Interviewer: The target is a CFEM domain-containing protein from Aspergillus: MKLSAIFAIGLASLAASQSINDVPKCAVPCLQDAVKSETSCGASDFKCACKGDNYKKVQSASTGCVIKACGQDVAIEQVVPAVQKLCGK

The starting nanobody is: QVQLQESGGGLVQAGGSLRLSCAASGNINNIFEMGWYRQAPGKEREFVASINIEGRKVYADSVKGRFTISRDNAKNTVYLQMNSLKPEDTAVYYCAVLKLPEDGERPLKFYWGQGTQVTVSS

Where is the site?

Designer: On the target's helices, around residues 37–38 and 56–84, though the starting nanobody has no reliable placement. All structures and binding effects here are predicted, not measured. Numbering runs sequentially along each chain, without an antibody scheme. Changed residues are the nanobody's, and the partners they touch are the target's.

Interviewer: We start in CDR3, with aspartate in place of Gly104 and valine in place of Leu108. Neither has known contacts yet. What happens?

Designer: Predicted binding is about the same, so the starting design remains our template, the best so far. Asp104 meets Lys89 and Val108 lies against Ile76 and Val80, with no evident benefit.

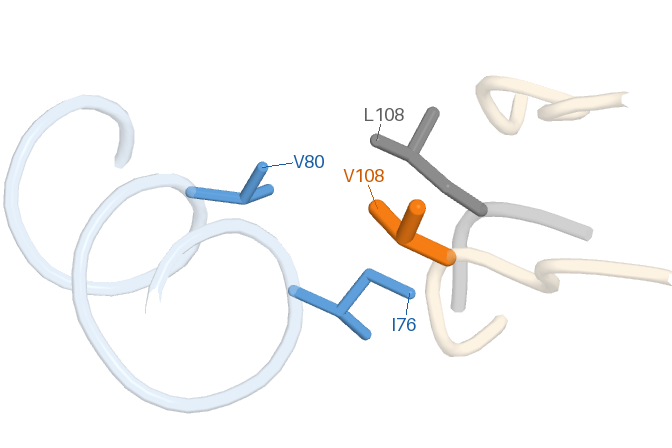
Valine replacing Leu108 near Ile76 and Val80, with the old side chain gray, the new one orange and target residues blue. Here and below, any dashes link polar atoms that lie close in one sampled model; the discussion ignores those that don't recur across predictions.

Interviewer: What about leucine in place of Phe32 in CDR1 and threonine in place of Glu105 in CDR3, again without known contacts?

Designer: This is expected to be a stronger binder and becomes the template. Leu32 rests against Gln59, while Thr105 finds no lasting partner. Leucine may fit the helix better, but either change could be responsible.

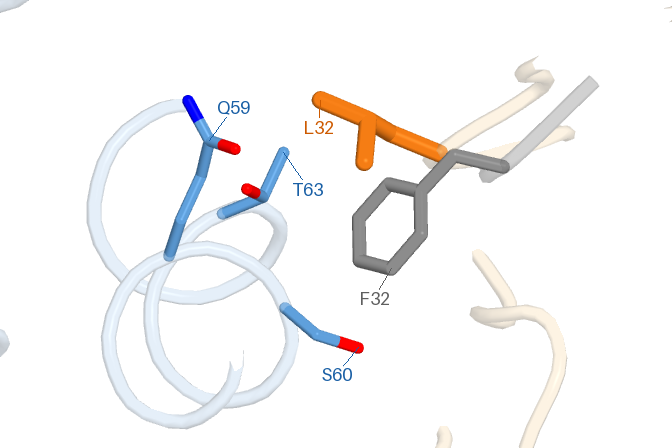
Leucine replacing Phe32, with target Gln59, Ser60 and Thr63.

Interviewer: Next come methionine in place of Ser50, isoleucine in place of Leu98 and tyrosine in place of Phe110. Ser50 in CDR2 grazes Gly64. In CDR3, Leu98 touches Ile76, and Phe110 covers Ile67, Gln72 and Ile76.

Designer: We expect a much weaker binder, with no dependable placement. Extra bulk, altered branching or a buried hydroxyl could each disturb this largely hydrophobic patch.

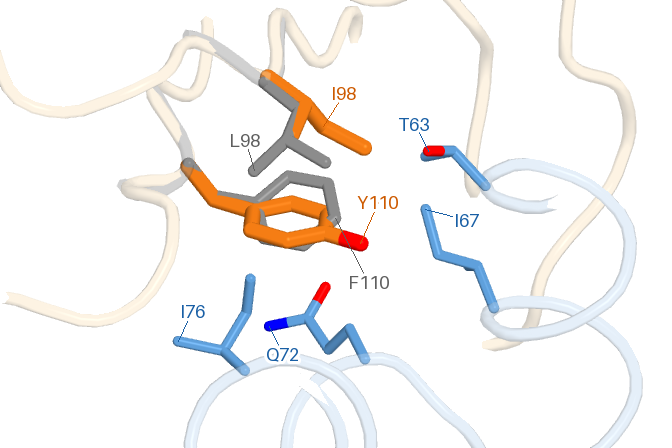
Tyrosine 110 and isoleucine 98 overlaid on the template's pose, near target Ile67, Gln72 and Ile76.

Interviewer: And glutamine in place of Glu33, glutamate in place of Ser50 and alanine in place of Leu100? Glu33 in CDR1 contacts Thr63, Ser50 skims Gly64, and Leu100 in CDR3 brushes Gln59.

Designer: A far weaker binder is expected, and the pose becomes uncertain. Both larger residues at 50 may crowd the helix, though neither comes alone.

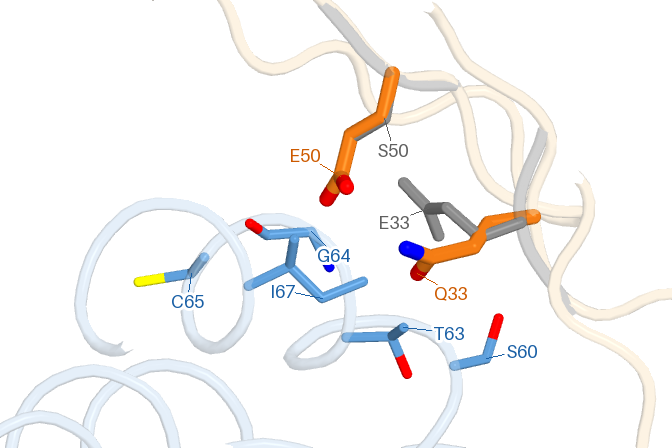
Glutamine 33 and glutamate 50 overlaid on the template's pose, near target Thr63 and Gly64.

Interviewer: Take aspartate in place of Asn52, threonine in place of Tyr59 and methionine in place of Leu98. In CDR2, Asn52 hydrogen-bonds to Ser60, including its backbone, and Tyr59 makes a backbone hydrogen bond with Lys68. Leu98 touches Ile76.

Designer: That is expected to be a much weaker binder, with no clear placement. Aspartate lacks asparagine's side-chain hydrogen-bond donor, one possible cause.

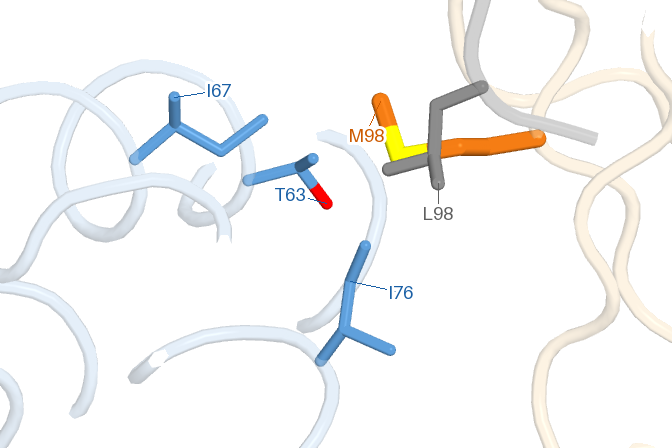
Methionine replacing Leu98, with target Thr63, Ile67 and Ile76.

Interviewer: What of isoleucine in place of Val58, a CDR2 residue lying against Gly64 and Lys68?

Designer: The prediction is a far weaker binder, without a settled pose. Glycine lets a partner come very close to the helix, so there may be no room for another carbon.

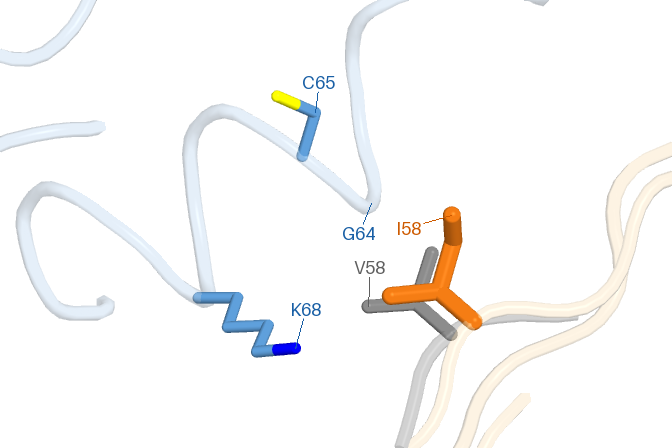
Isoleucine replacing Val58, with target Gly64, Cys65 and Lys68.

Interviewer: And arginine in place of Glu54, which just reaches Ser60 from CDR2?

Designer: Expect a much weaker binder, again without reliable placement. So light a contact explains little, but reversing the charge near the target's Lys57 may be unfavorable.

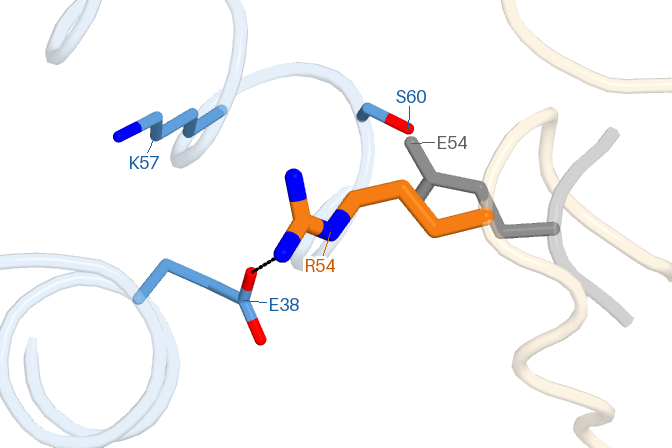
Arginine replacing Glu54, with target Glu38, Lys57 and Ser60.

Interviewer: Suppose we put leucine in place of Glu33, which contacts Thr63, and lysine in place of Glu54, at the edge of Ser60.

Designer: The pair is expected to make a far weaker binder with an uncertain pose. Positive charge at 54 is again a suspect, leaving leucine's effect unknown.

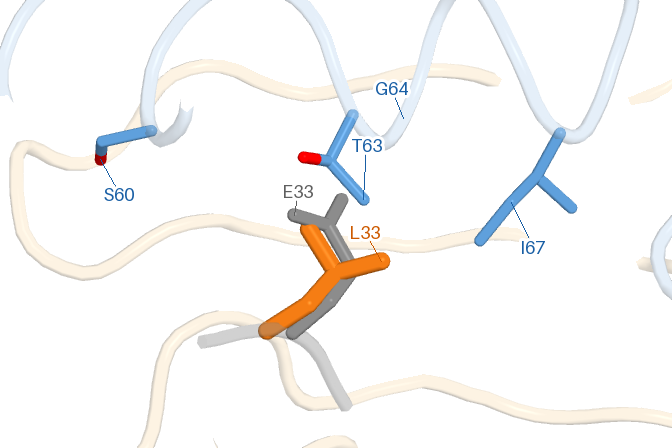
Leucine replacing Glu33, with target Ser60, Thr63, Gly64 and Ile67.

Interviewer: In CDR3, consider glutamate in place of Gly104, glutamine in place of Leu108 and methionine in place of Phe110. Gly104 has no regular partner, Leu108 touches Ile76 and Val80, and Phe110 covers Ile67, Gln72 and Ile76.

Designer: A stronger binder is expected, and all three carry forward. Gln108 keeps Val80, Met110 keeps Ile76, Glu104 has no regular partner, and Leu100 settles against Gln59. Flexible side chains may let the loop seat better, though no change is isolated.

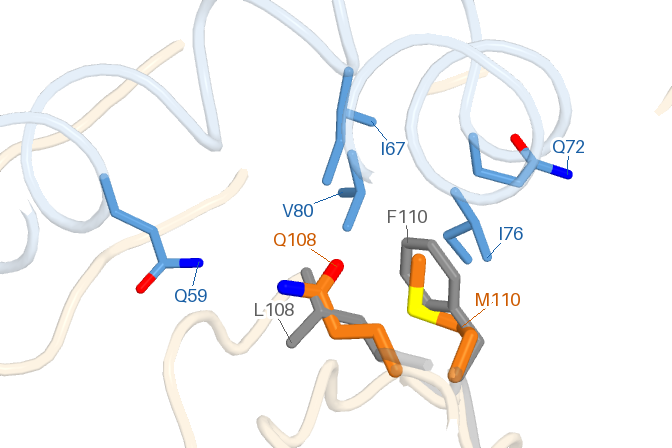
Methionine replacing Phe110 and glutamine replacing Leu108, near target Gln72, Ile76 and Val80.

Interviewer: What about leucine in place of Glu33 alone, where glutamate contacts Thr63?

Designer: It is expected to be a stronger binder, giving a new template. Leu33 spans Thr63 and Gly64, and the nanobody's Arg56 gains a hydrogen bond to the target's Ser37. A nonpolar side chain probably avoids the cost of burying a charge. That points to Lys54 in the earlier pair, although the template differs.

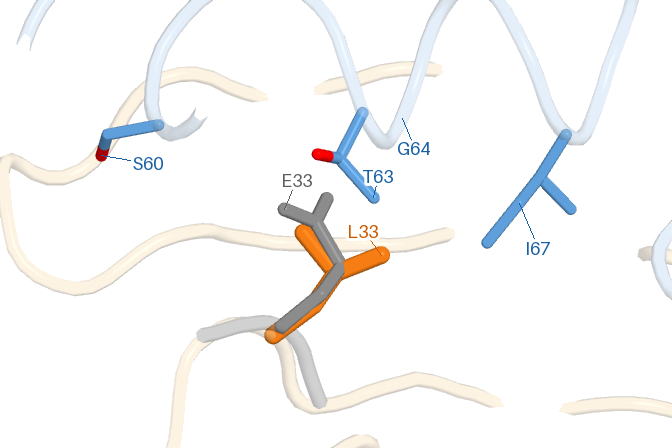
Leucine replacing Glu33, near target Thr63 and Gly64.

Interviewer: Now lysine in place of Glu54, with asparagine in place of both Glu102 and Arg106 in CDR3. Glu54 hydrogen-bonds to Ser60, Glu102 has no stable contact, and Arg106 brushes Gln84.

Designer: This should be a far weaker binder, with no trustworthy predicted pose. Losing the Ser60 bond may contribute.

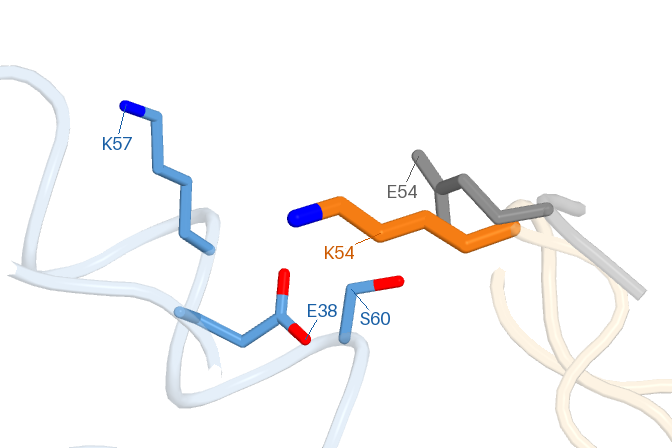
Lysine 54 overlaid on the template's pose, near target Glu38, Lys57 and Ser60.

Interviewer: How about lysine in place of Arg56 and phenylalanine in place of Leu98? Arg56 in CDR2 hydrogen-bonds to Ser37, forms a salt bridge with Glu38 and touches Ala61. Leu98 touches Ile76.

Designer: Together they are expected to give a much weaker binder. The new lysine retains only Ala61, hydrogen-bonding to its backbone. Phe98 meets Thr63 and Ile76, but the nanobody's Phe47 loses Ile67 and its Met110 loses Gln72. Lysine may lack arginine's reach, and the ring may wedge the surfaces apart.

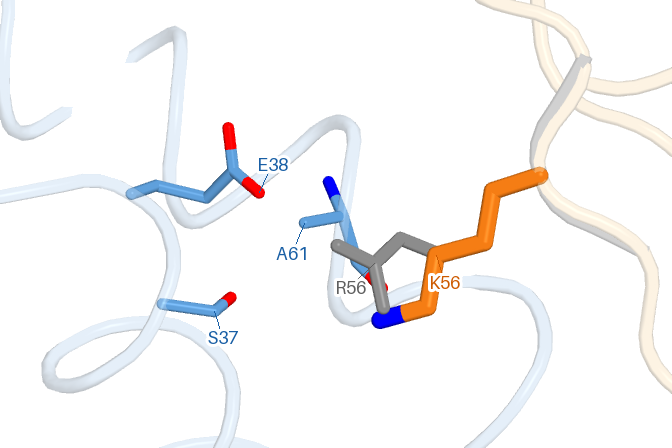
Lysine replacing Arg56, with target Ser37, Glu38 and Ala61.

Interviewer: And alanine in place of Leu32, which lies across Gln59, Ser60 and Thr63?

Designer: A much weaker binder is the expectation. Ala32 keeps no lasting contact, and the nanobody's Phe47 loses Ile67. A methyl group seems too short to support this side of the interface.

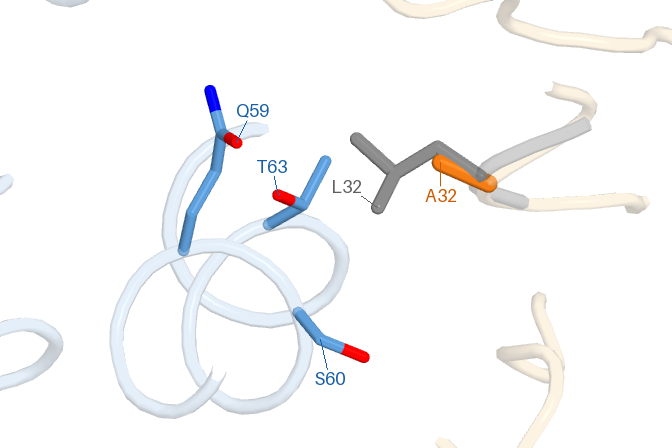
Alanine replacing Leu32, with target Gln59, Ser60 and Thr63.

Interviewer: Take glutamate in place of Leu33, asparagine in place of Arg56 and proline in place of Leu98. Leu33 covers Thr63 and Gly64, Arg56 engages Ser37, Glu38 and Ala61, and Leu98 touches Ile76.

Designer: We expect a far weaker binder that lacks a definite pose. Restoring glutamate undoes a predicted gain, asparagine cannot form the salt bridge, and proline may distort CDR3.

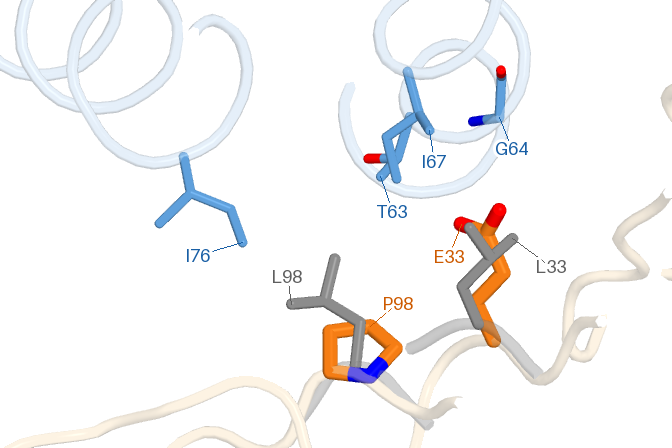
Glutamate 33 and proline 98 overlaid on the template's pose, near target Thr63, Gly64 and Ile76.

Interviewer: What about arginine in place of Leu32 and glycine in place of Leu33? Between them, those leucines cover Gln59, Ser60, Thr63 and Gly64.

Designer: The result is expected to be a much weaker binder, with placement unresolved. A charge and a gap probably spoil CDR1's nonpolar contact with the helix.

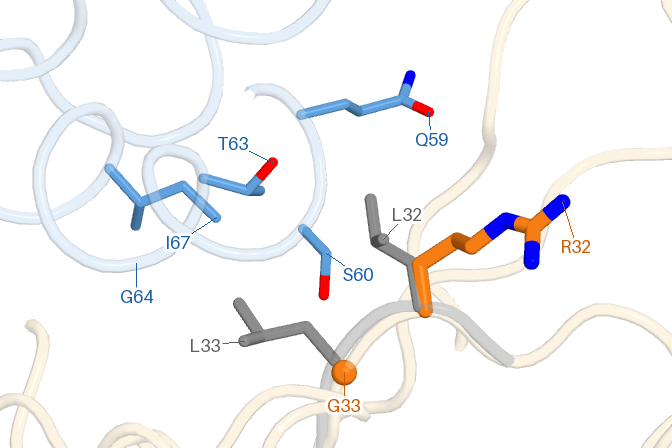
Arginine 32 and glycine 33 overlaid on the template's pose, near target Gln59, Thr63 and Gly64.

Interviewer: And just lysine in place of Glu54 with asparagine in place of Arg106, where the old residues bond to Ser60 and graze Gln84, respectively?

Designer: Again a far weaker binder is expected, without a firm pose. Keeping Glu102 brings no rescue, but the two changes remain entangled.

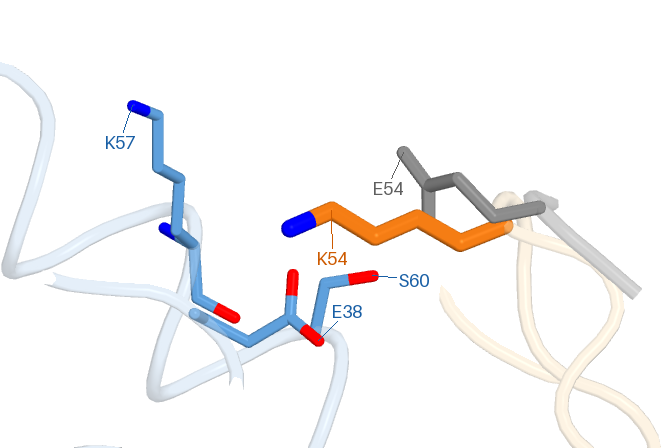
Lysine 54 overlaid on the template's pose, beside target Glu38, Lys57 and Ser60.

Interviewer: Consider tyrosine in place of Leu32, which covers Gln59, Ser60 and Thr63, and isoleucine in place of Leu100, which touches Gln59.

Designer: This is expected to be a stronger binder and takes over as template. Tyr32 keeps the same partners, while Ile100 only grazes Gln59. The nanobody's Tyr37 gains Ile67, and its Asn52 nestles against Ser60. Tyrosine's hydroxyl may suit this polar surface better than the original phenylalanine, but Ile100 could share the credit.

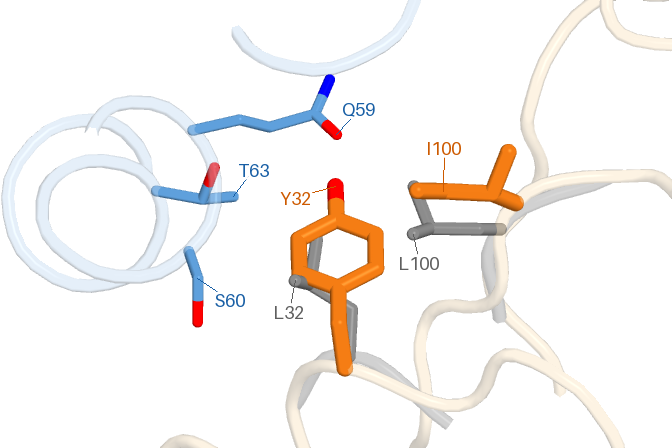
Tyrosine replacing Leu32 and isoleucine replacing Leu100, with target Gln59, Ser60 and Thr63.

Interviewer: What of leucine in place of Val58, now against Gly64, Cys65 and Lys68, and threonine in place of Gln108, against Val80?

Designer: Expect a much weaker binder with no secure placement. As with isoleucine, crowding at 58 is plausible, though threonine may contribute.

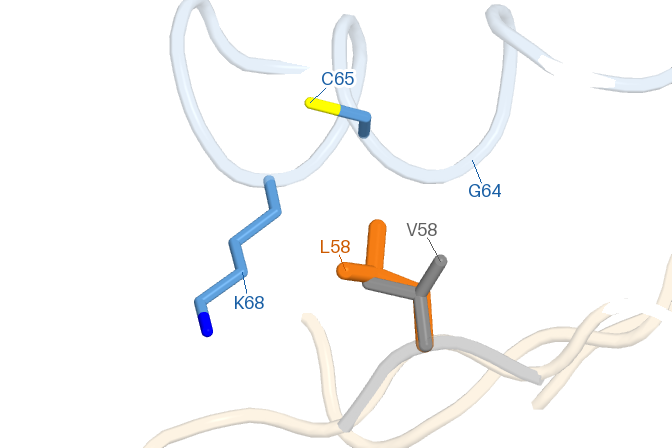
Leucine 58 overlaid on the template's pose, near target Gly64, Cys65 and Lys68.

Interviewer: And asparagine in place of Arg106 alone, where arginine now has no lasting contact?

Designer: It is expected to be a far weaker binder. Asn106 finds no partner either, and the nanobody's Asn52 loses its close fit against Ser60. The contacts don't explain so large an effect. Lys54 therefore cannot take sole blame where the two appear together.

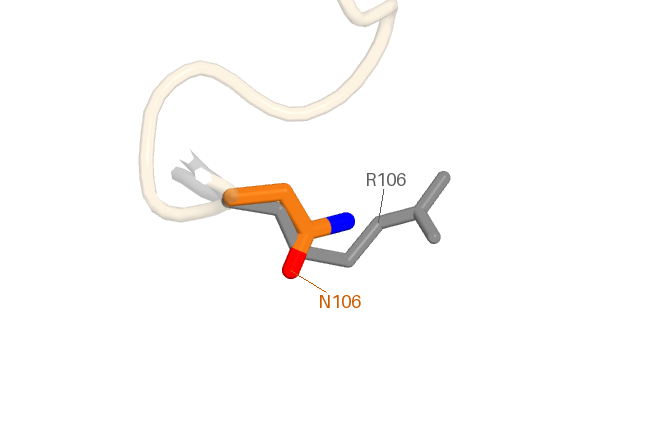
Asparagine replacing Arg106, with no target residue close enough to draw.

Interviewer: Which design is best overall?

Designer: The template carrying Tyr32, Leu33, Ile100, Glu104, Thr105, Gln108 and Met110. It is expected to be a far stronger binder than the start, with a confidently predicted interface.

Its sequence is: QVQLQESGGGLVQAGGSLRLSCAASGNINNIYLMGWYRQAPGKEREFVASINIEGRKVYADSVKGRFTISRDNAKNTVYLQMNSLKPEDTAVYYCAVLKIPEDETRPQKMYWGQGTQVTVSS

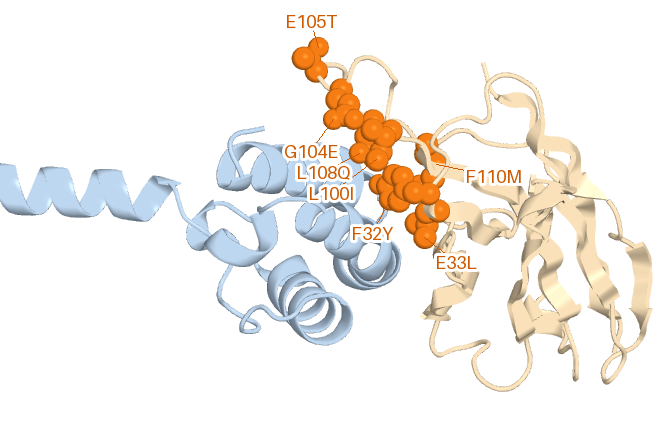
The final complex, with the target pale blue, the nanobody pale orange and side chains that differ from the start as orange spheres.

Interviewer: So what does this target want from a binder?

Designer: The predictions favor a close fit along the helix from Gln59 to Lys68: a large uncharged side chain at nanobody position 32, leucine at 33, and compact valine at 58. The target's Ile67, Gln72, Ile76 and Val80 form an adjoining patch, covered by the framework's Tyr37, Phe47 and Trp112 and by CDR3's Leu98, Gln108 and Met110.

Polar contacts surround this core. The nanobody's Asn52 bonds to Ser60, and its Arg56 to Ser37 and Glu38. Its Glu104 pairs with the target's Lys56. Its Tyr59 backbone and Asp61 engage Lys68, although its own Lys64 brings a like charge close.

The predictions argue against shrinking 32, restoring glutamate at 33, enlarging 58, making 54 positive or swapping Arg106 for asparagine. They also favor keeping Ser50, Asn52, Arg56 and Leu98, though that evidence comes only from combined changes.